Student: The target is the S23 ribosomal protein of Tannerella serpentiformis: MAGKSFRELIVWERAMQLAVYAYRLTLLLPREEKFAIGDQMRRSAVSIPSNIAEGNARGPKEMVHFLQYAQGSRVELETQVEICYRVGYITEAHLRQHIELSTEVGRMISSMIKTLSKYY

The starting design is a 65-residue minibinder: MPKTEEQRRFDEAVRLAYEIGLSDDDTTEDDLVAVIQALAIFFGVTPNLAAQAREAARKILERRA

Predicted structure:
Amino acid sequence: MAGKSFRELIVWERAMQLAVYAYRLTLLLPREEKFAIGDQMRRSAVSIPSNIAEGNARGPKEMVHFLQYAQGSRVELETQVEICYRVGYITEAHLRQHIELSTEVGRMISSMIKTLSKYY
Amino acid sequence: MPKTEEQRRFDEAVRLAYEIGLSDDDTTEDDLVAVIQALAIFFGVTPNLAAQAREAARKILERRA
């Protein structure tokens, strides 16, 4: 069944790790931001693996579309995390760790889109 | 042992991924696993072949060196 199979995708597992790390970053935010930019970060973070899972569940013709949505959410989240760094809420080390996870996921998504687009 | 139809489709996904792995020096093992899995899904292979995707990705990278 397609729904169970998404957990076997490496891109989904890495997207989950990225999302969990972003959730941990929201715990470092000032109280006022935990339900402001923190809420935005959590929504963007959840969207990444959620779109991967939905694309897998809907089938191969829909997969590229949902991977593109996941990529958009990934860059949105990275922007939000960088804002947190520039305003002083998180450290440079936090930002570098997020970028490492985000770049890994982004490269996988890009490779999958490039490959699948050759067959549509 | 003769290959199943599912195994033949998986082998095709690996063959196509091989071309991509040779054309991009930045491709990591994890990137190839993701590509093989995407192609396998496209060819109708069940994702329970995750361990095979990793083994195939490693072999592709070994040939590049």

Where do they meet?

Tutor: Every structure and binding effect here is computed, not measured. The binder's second helix supplies most contacts. Its Ala34, Val35, Ala38, Leu39 and Phe42 lie along a largely nonpolar target surface including Met108, Met112, Thr115, Leu116 and Tyr119. Binder Asp30 and Asp31 form salt bridges with target Arg14 and Arg107 respectively, while binder Gln37 hydrogen-bonds to the target backbone at Glu8 and Ile10.

Student: p.Leu16Ile + p.Ala50Thr would impair recognition of the target. True?

Tutor: Not true; predicted recognition improves, and this becomes the parent sequence. In the binder's first helix, Ile16 rests against target Tyr119 as leucine does. In the third, Thr50 turns a glancing contact with target Glu8 into a hydrogen bond to its backbone. That bond may help, but neither swap is isolated.

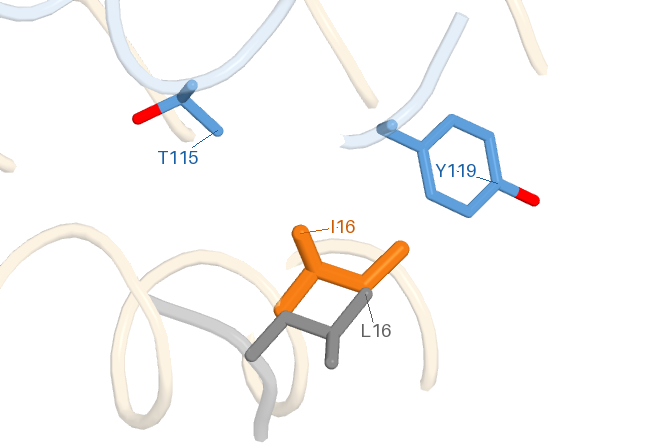
The p.Leu16Ile swap, with the old side chain gray, the new one orange, and target Thr115 and Tyr119 blue. The close-ups each come from a single predicted structure, whose polar contacts are dashed; the text counts only contacts that most of the models share.

Student: Is p.Asp31Glu harmful or helpful?

Tutor: Neither, by prediction. The longer acid keeps the salt bridge to target Arg107 and adds a hydrogen bond to target Ser111, apparently without net benefit. The parent sequence changes only when a variant improves on it, so Asp31 stays.

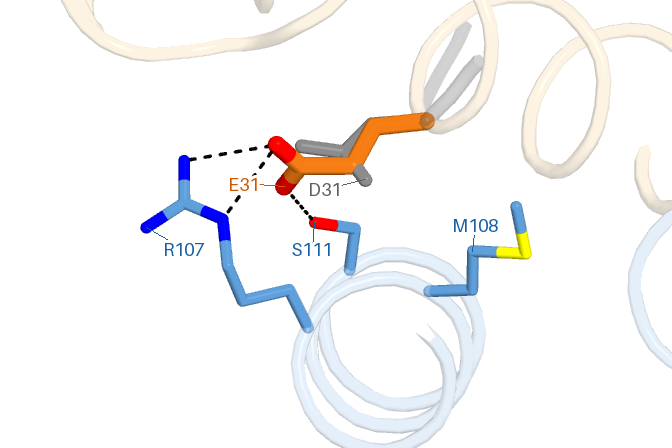
The p.Asp31Glu swap beside target Arg107, Met108 and Ser111.

Student: Should I expect p.Val33Tyr + p.Arg54Trp to boost binding?

Tutor: No, expect a steep decline. In the parent sequence, Val33 touches target Ile10, and third-helix Arg54 lies near target Arg14. With two bulky aromatics there, the binder cannot be placed reliably. Crowding is plausible, though either swap could be responsible.

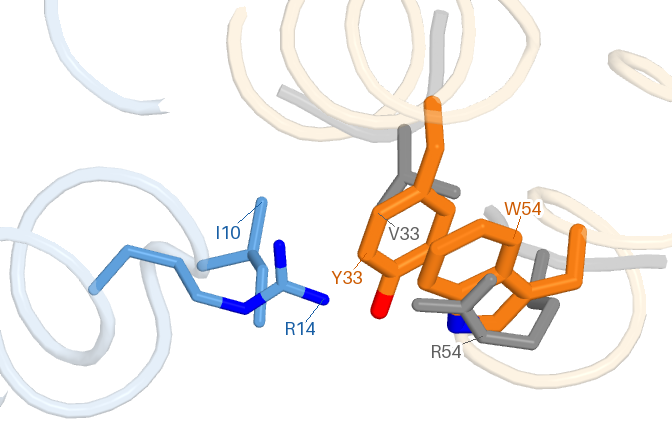
The p.Val33Tyr + p.Arg54Trp swaps with target Ile10 and Arg14.

Student: Suppose p.Ile20Tyr + p.Asp31Lys + p.Phe42Leu were present. Would this be a poorer binder?

Tutor: Yes, a poorer one in the model. First-helix position 20 trades packing against target Thr115 and Lys118 for a hydrogen bond to target Ser111. Binder Lys31 loses the salt bridge, and the smaller Leu42 no longer reaches target Asn56, Gly59 or Met63. Any of these losses might contribute.

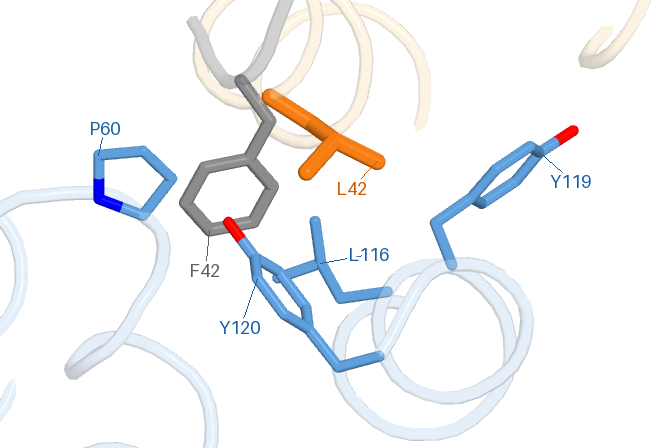
The p.Phe42Leu swap, with the old binder overlaid on the new pose, near target Pro60, Leu116, Tyr119 and Tyr120.

Student: Up, down, or flat: how does the p.Arg54Met variant affect binding?

Tutor: Down, as computed. Removing a positive charge near target Arg14 sounds favorable, but methionine finds no lasting contact, and binder Phe42 loses target Met63 and Leu116 while other packing appears. The contacts don't clearly explain the decline.

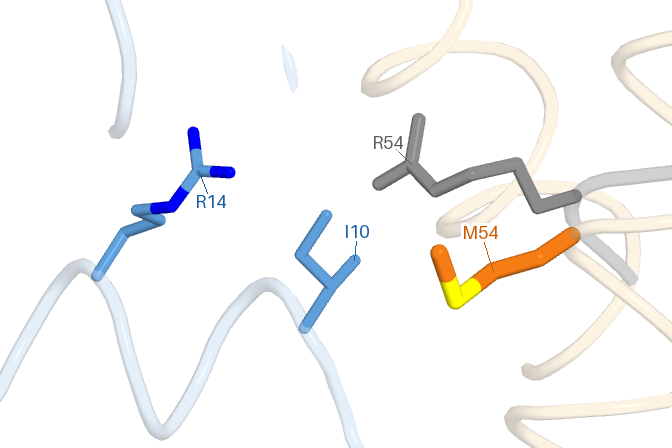
The p.Arg54Met swap with target Ile10 and Arg14.

Student: What would you expect p.Phe43Ile to do to binding strength, if anything?

Tutor: I would expect it to weaken greatly. Phe43, in the binder's second helix, leans against target Tyr119, whereas isoleucine makes no stable contact. Its branching near the backbone may also suit this helical position poorly.

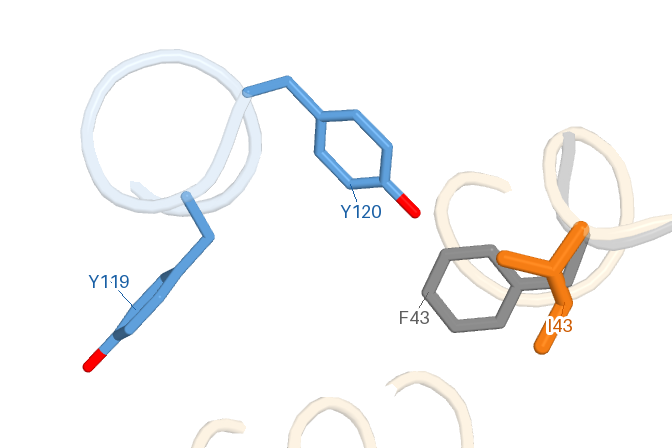
The p.Phe43Ile swap with target Tyr119 and Tyr120.

Student: p.Val33Phe would impair recognition. True?

Tutor: True, modelled recognition suffers. Both side chains touch target Ile10, so the larger ring gains no new partner. I infer that compact valine fits this spot better.

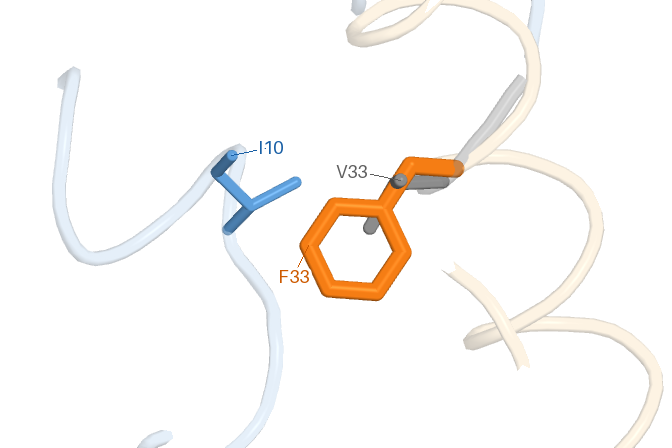
The p.Val33Phe swap beside target Ile10.

Student: Is p.Ala34Glu + p.Ile41Thr + p.Phe43Tyr harmful or helpful?

Tutor: Very harmful, the prediction suggests, and no dependable bound arrangement emerges. In the parent sequence, Ala34 nestles against target Met108 and Met112, Ile41 against target Leu9, and Phe43 against target Tyr119. All three swaps add polarity to greasy contacts. A charge between methionines looks especially costly, but its share is unknown.

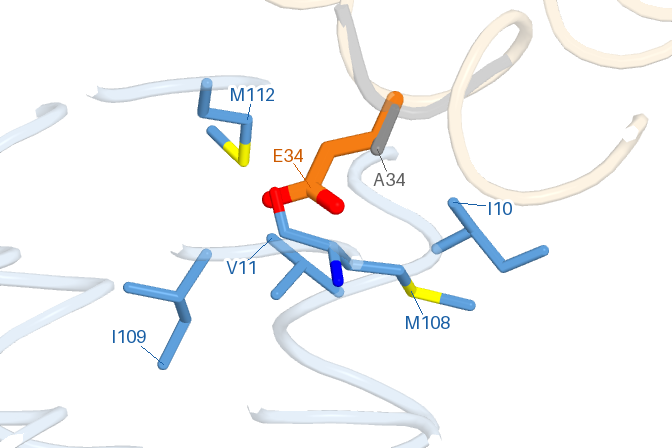
The p.Ala34Glu swap, overlaid on the earlier pose, near target Ile10, Met108 and Met112.

Student: Should I expect p.Asp30Glu + p.Asp31Tyr to boost binding?

Tutor: No, expect a large decline. The original aspartates pair with target Arg14 and Arg107. Lengthening one acid and replacing the other with a ring may disrupt that fit, but the variant's placement is too uncertain to tell.

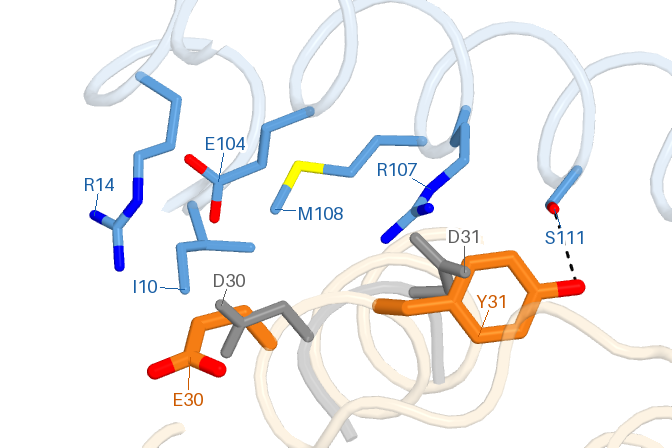
The p.Asp30Glu + p.Asp31Tyr swaps near target Arg14, Glu104 and Arg107.

Student: Suppose p.Asp31Gln were present. Would the binder be poorer?

Tutor: No, it is predicted to be about as good. Glutamine replaces the salt bridge with hydrogen bonds to target Arg107 and Ser111, and touches target Met108. A negative charge at binder position 31 therefore seems dispensable.

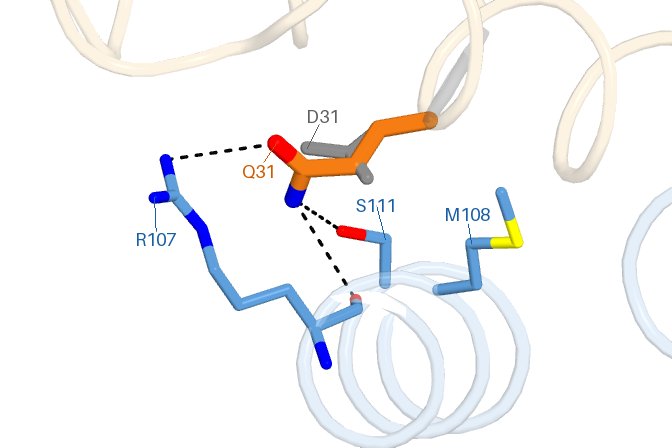
The p.Asp31Gln swap beside target Arg107, Met108 and Ser111.

Student: Up, down, or flat for p.Ala34Gln?

Tutor: Sharply down, by prediction, with no trustworthy docked position. Alanine's methyl group sits against target Met108 and Met112, where a long polar side chain probably has neither room nor good partners. Here a single swap accounts for the damage.

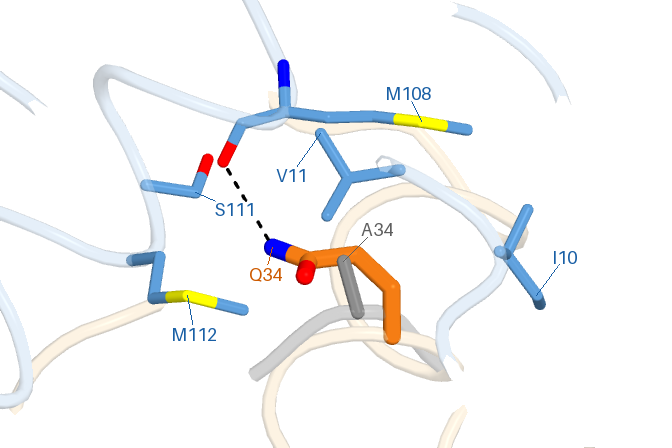
The p.Ala34Gln swap near target Ile10, Met108 and Met112.

Student: What would you expect p.Ile16Glu + p.Phe42Lys to do to binding?

Tutor: Probably weaken it, according to the model. Binder Glu16 hydrogen-bonds to target Tyr119 instead of packing against it. Binder Lys42 touches target Tyr119 and Tyr120 but abandons the ring's contacts with target Asn56, Gly59, Pro60, Met63 and Leu116. Lost nonpolar packing at either position could explain it.

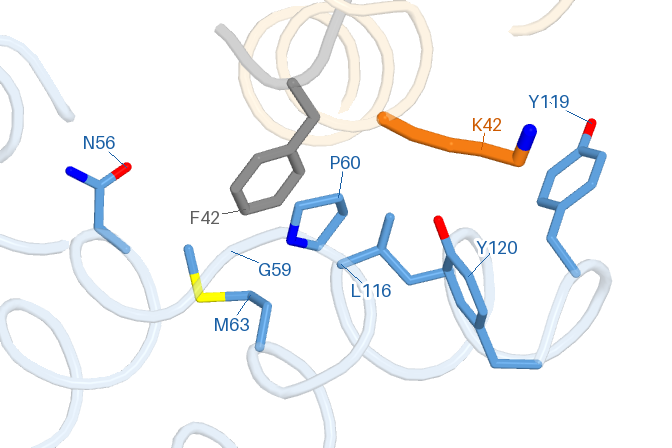
The p.Phe42Lys swap with target Pro60, Met63, Leu116, Tyr119 and Tyr120.

Student: p.Ser23Gly + p.Phe43Asn would impair recognition. True?

Tutor: Not true; predicted recognition stays steady. Binder loop position 23 loses a faint contact with target Lys114, and position 43 loses target Tyr119. New contacts from binder Ile41 to target Lys4, and from binder Pro47 and Asn48 to target Glu8, may compensate. So losing the ring need not be costly, and may not fully explain the isoleucine result.

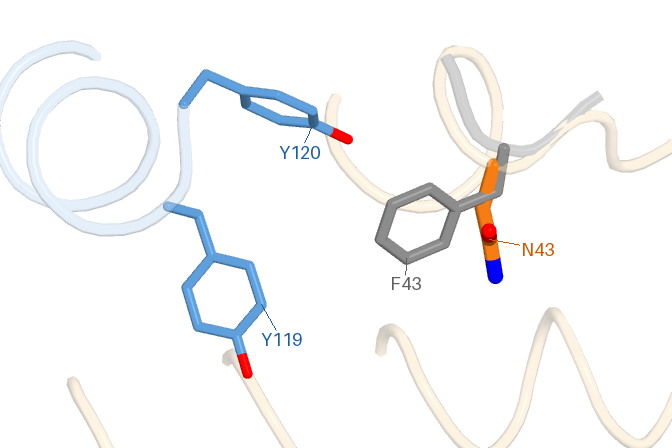
The p.Phe43Asn swap with target Tyr119 and Tyr120.

Student: Is p.Ile16Met + p.Asp31Gln harmful or helpful?

Tutor: Harmful, as modelled. Binder Met16 still meets target Tyr119, Gln31 merely rests against target Arg107, and binder Phe42 loses target Met63 and Leu116. Since p.Asp31Gln alone is neutral, suspicion falls on the flexible methionine, or on the combination.

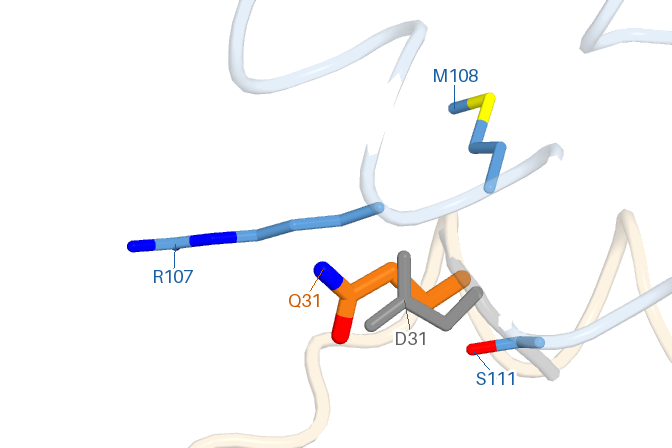
The p.Asp31Gln swap in this variant, with target Arg107, Met108 and Ser111.

Student: Should I expect p.Asp31Ser to boost binding?

Tutor: Yes, a boost is predicted, and Ser31 joins the parent sequence. Serine gives up the salt bridge and only grazes target Arg107, Met108 and Ser111. Contacts alone don't explain the gain; perhaps a small neutral group is easier to accommodate and to strip of water.

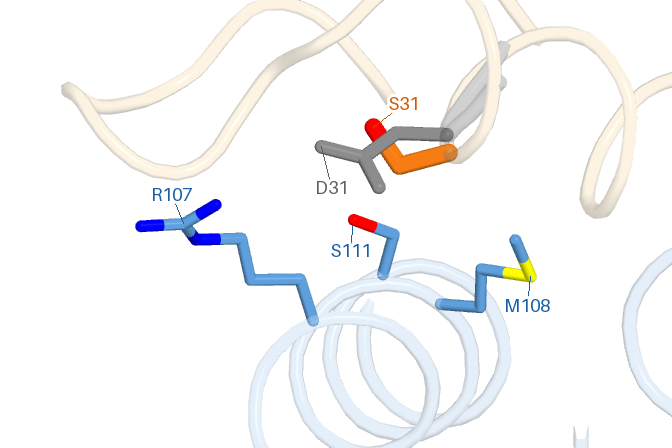
The p.Asp31Ser swap beside target Arg107, Met108 and Ser111.

Student: Suppose p.Glu12Lys + p.Ile20Ser + p.Val35Gly were present. Would the binder be poorer?

Tutor: No, a better one by prediction, and all three enter the parent sequence. In the binder's first helix, Lys12 packs against and hydrogen-bonds to target Tyr119, where glutamate has no steady partner. Binder Ser20 and Gly35 only brush the surface around target Thr115 that their larger predecessors press against. Meanwhile, binder Ser31 gains a backbone hydrogen bond with target Ser111, and binder Ala38 meets target Met112. Smaller side chains may let the helices settle closer, but no single swap can take the credit.

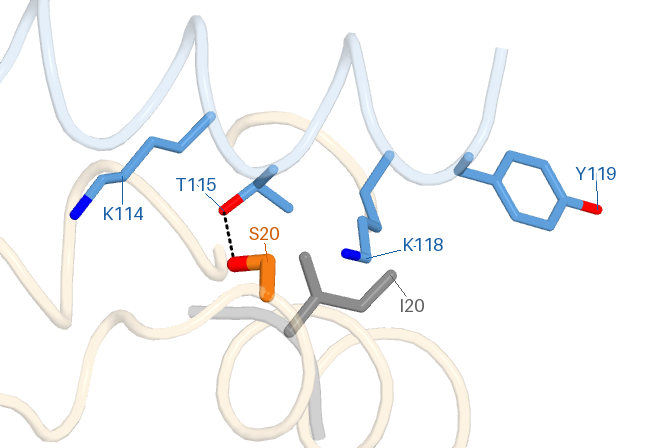
The p.Ile20Ser swap near target Lys114, Thr115, Lys118 and Tyr119.

Student: Up, down, or flat for p.Lys12Glu + p.Gly35Pro + p.Phe43Leu?

Tutor: Far down, as computed. Binder Glu12 keeps a hydrogen bond to target Tyr119 without the packing, and Leu43 scarcely reaches that tyrosine. Binder Pro35 contacts target Ser111, Met112 and Thr115, but proline lacks the backbone hydrogen a helix needs and may distort it. Binder Ala38 also loses its packing, and binder Asp24 its salt bridge to target Lys114. The swaps' effects can't be separated.

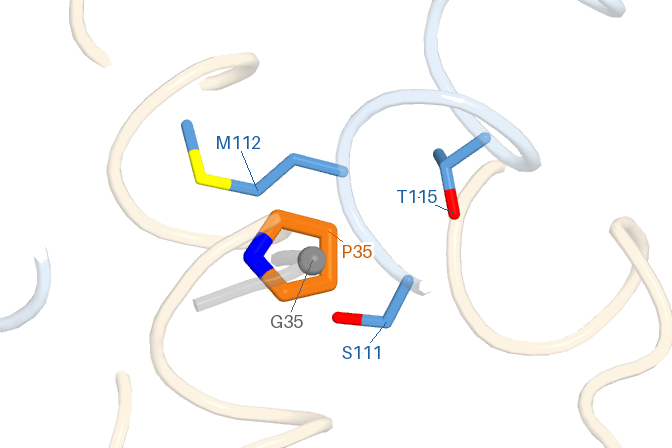
The p.Gly35Pro swap beside target Ser111, Met112 and Thr115.

Student: What would you expect p.Gly35Ser to do, if anything?

Tutor: I would expect weaker binding. Unlike glycine, serine hydrogen-bonds to target Ser111, Met112 and Thr115. Yet binder Ser31, Ala38 and Leu39 lose packing against target Arg107, Met112 and Tyr120 respectively. Even a small side chain here may prop the helix away from the target.

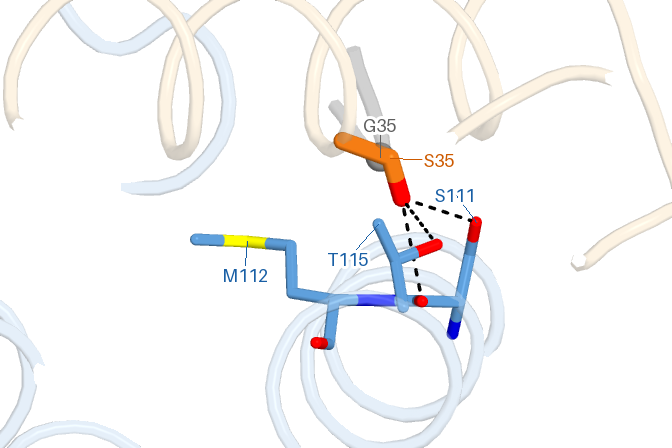
The p.Gly35Ser swap beside target Ser111, Met112 and Thr115.

Student: Which design comes out best overall?

Tutor: The one carrying p.Glu12Lys + p.Leu16Ile + p.Ile20Ser + p.Asp31Ser + p.Val35Gly + p.Ala50Thr. It is predicted to be far better than the start, with a confidently modelled interface. Its sequence is: MPKTEEQRRFDKAVRIAYESGLSDDDTTEDSLVAGIQALAIFFGVTPNLTAQAREAARKILERRA

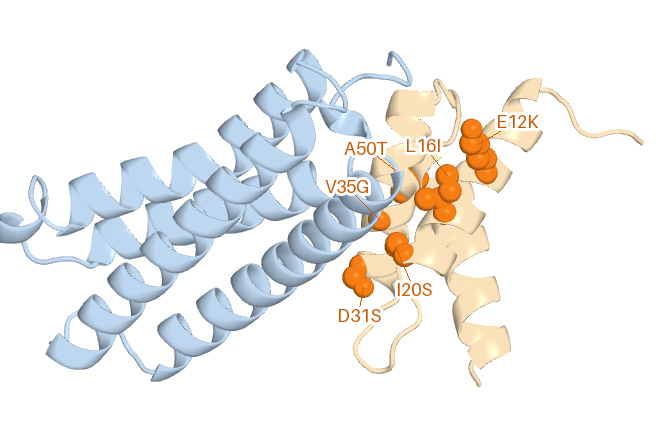
The whole final complex, with the target pale blue, the binder pale orange, and side chains that differ from the start as orange spheres.

Student: What does this target want from a binder?

Tutor: The predictions favor a closely fitting second helix: compact Val33 against target Ile10, tiny Ala34 against the target's methionines, glycine at 35, and small, neutral serine at 31. They favor keeping binder Phe42 near target Pro60, Met63 and Leu116, although its replacements come only alongside other swaps. Around target Tyr119, the best design places Lys12, Ile16 and Phe43, with a small Ser20 nearby.

Its polar links run from binder Asp24 to target Lys114, from binder Asp30 to target Arg14, and from binder Gln37 and Thr50 to the target backbone around Glu8, though their individual worth is untested.

On the binder, the predictions argue against bulk at 33 or 34, serine and probably proline at 35, isoleucine at 43, methionine at 54, and possibly charges at 16 and 42. Overall, they favor a snug fit over extra hydrogen bonds that cost neighboring packing.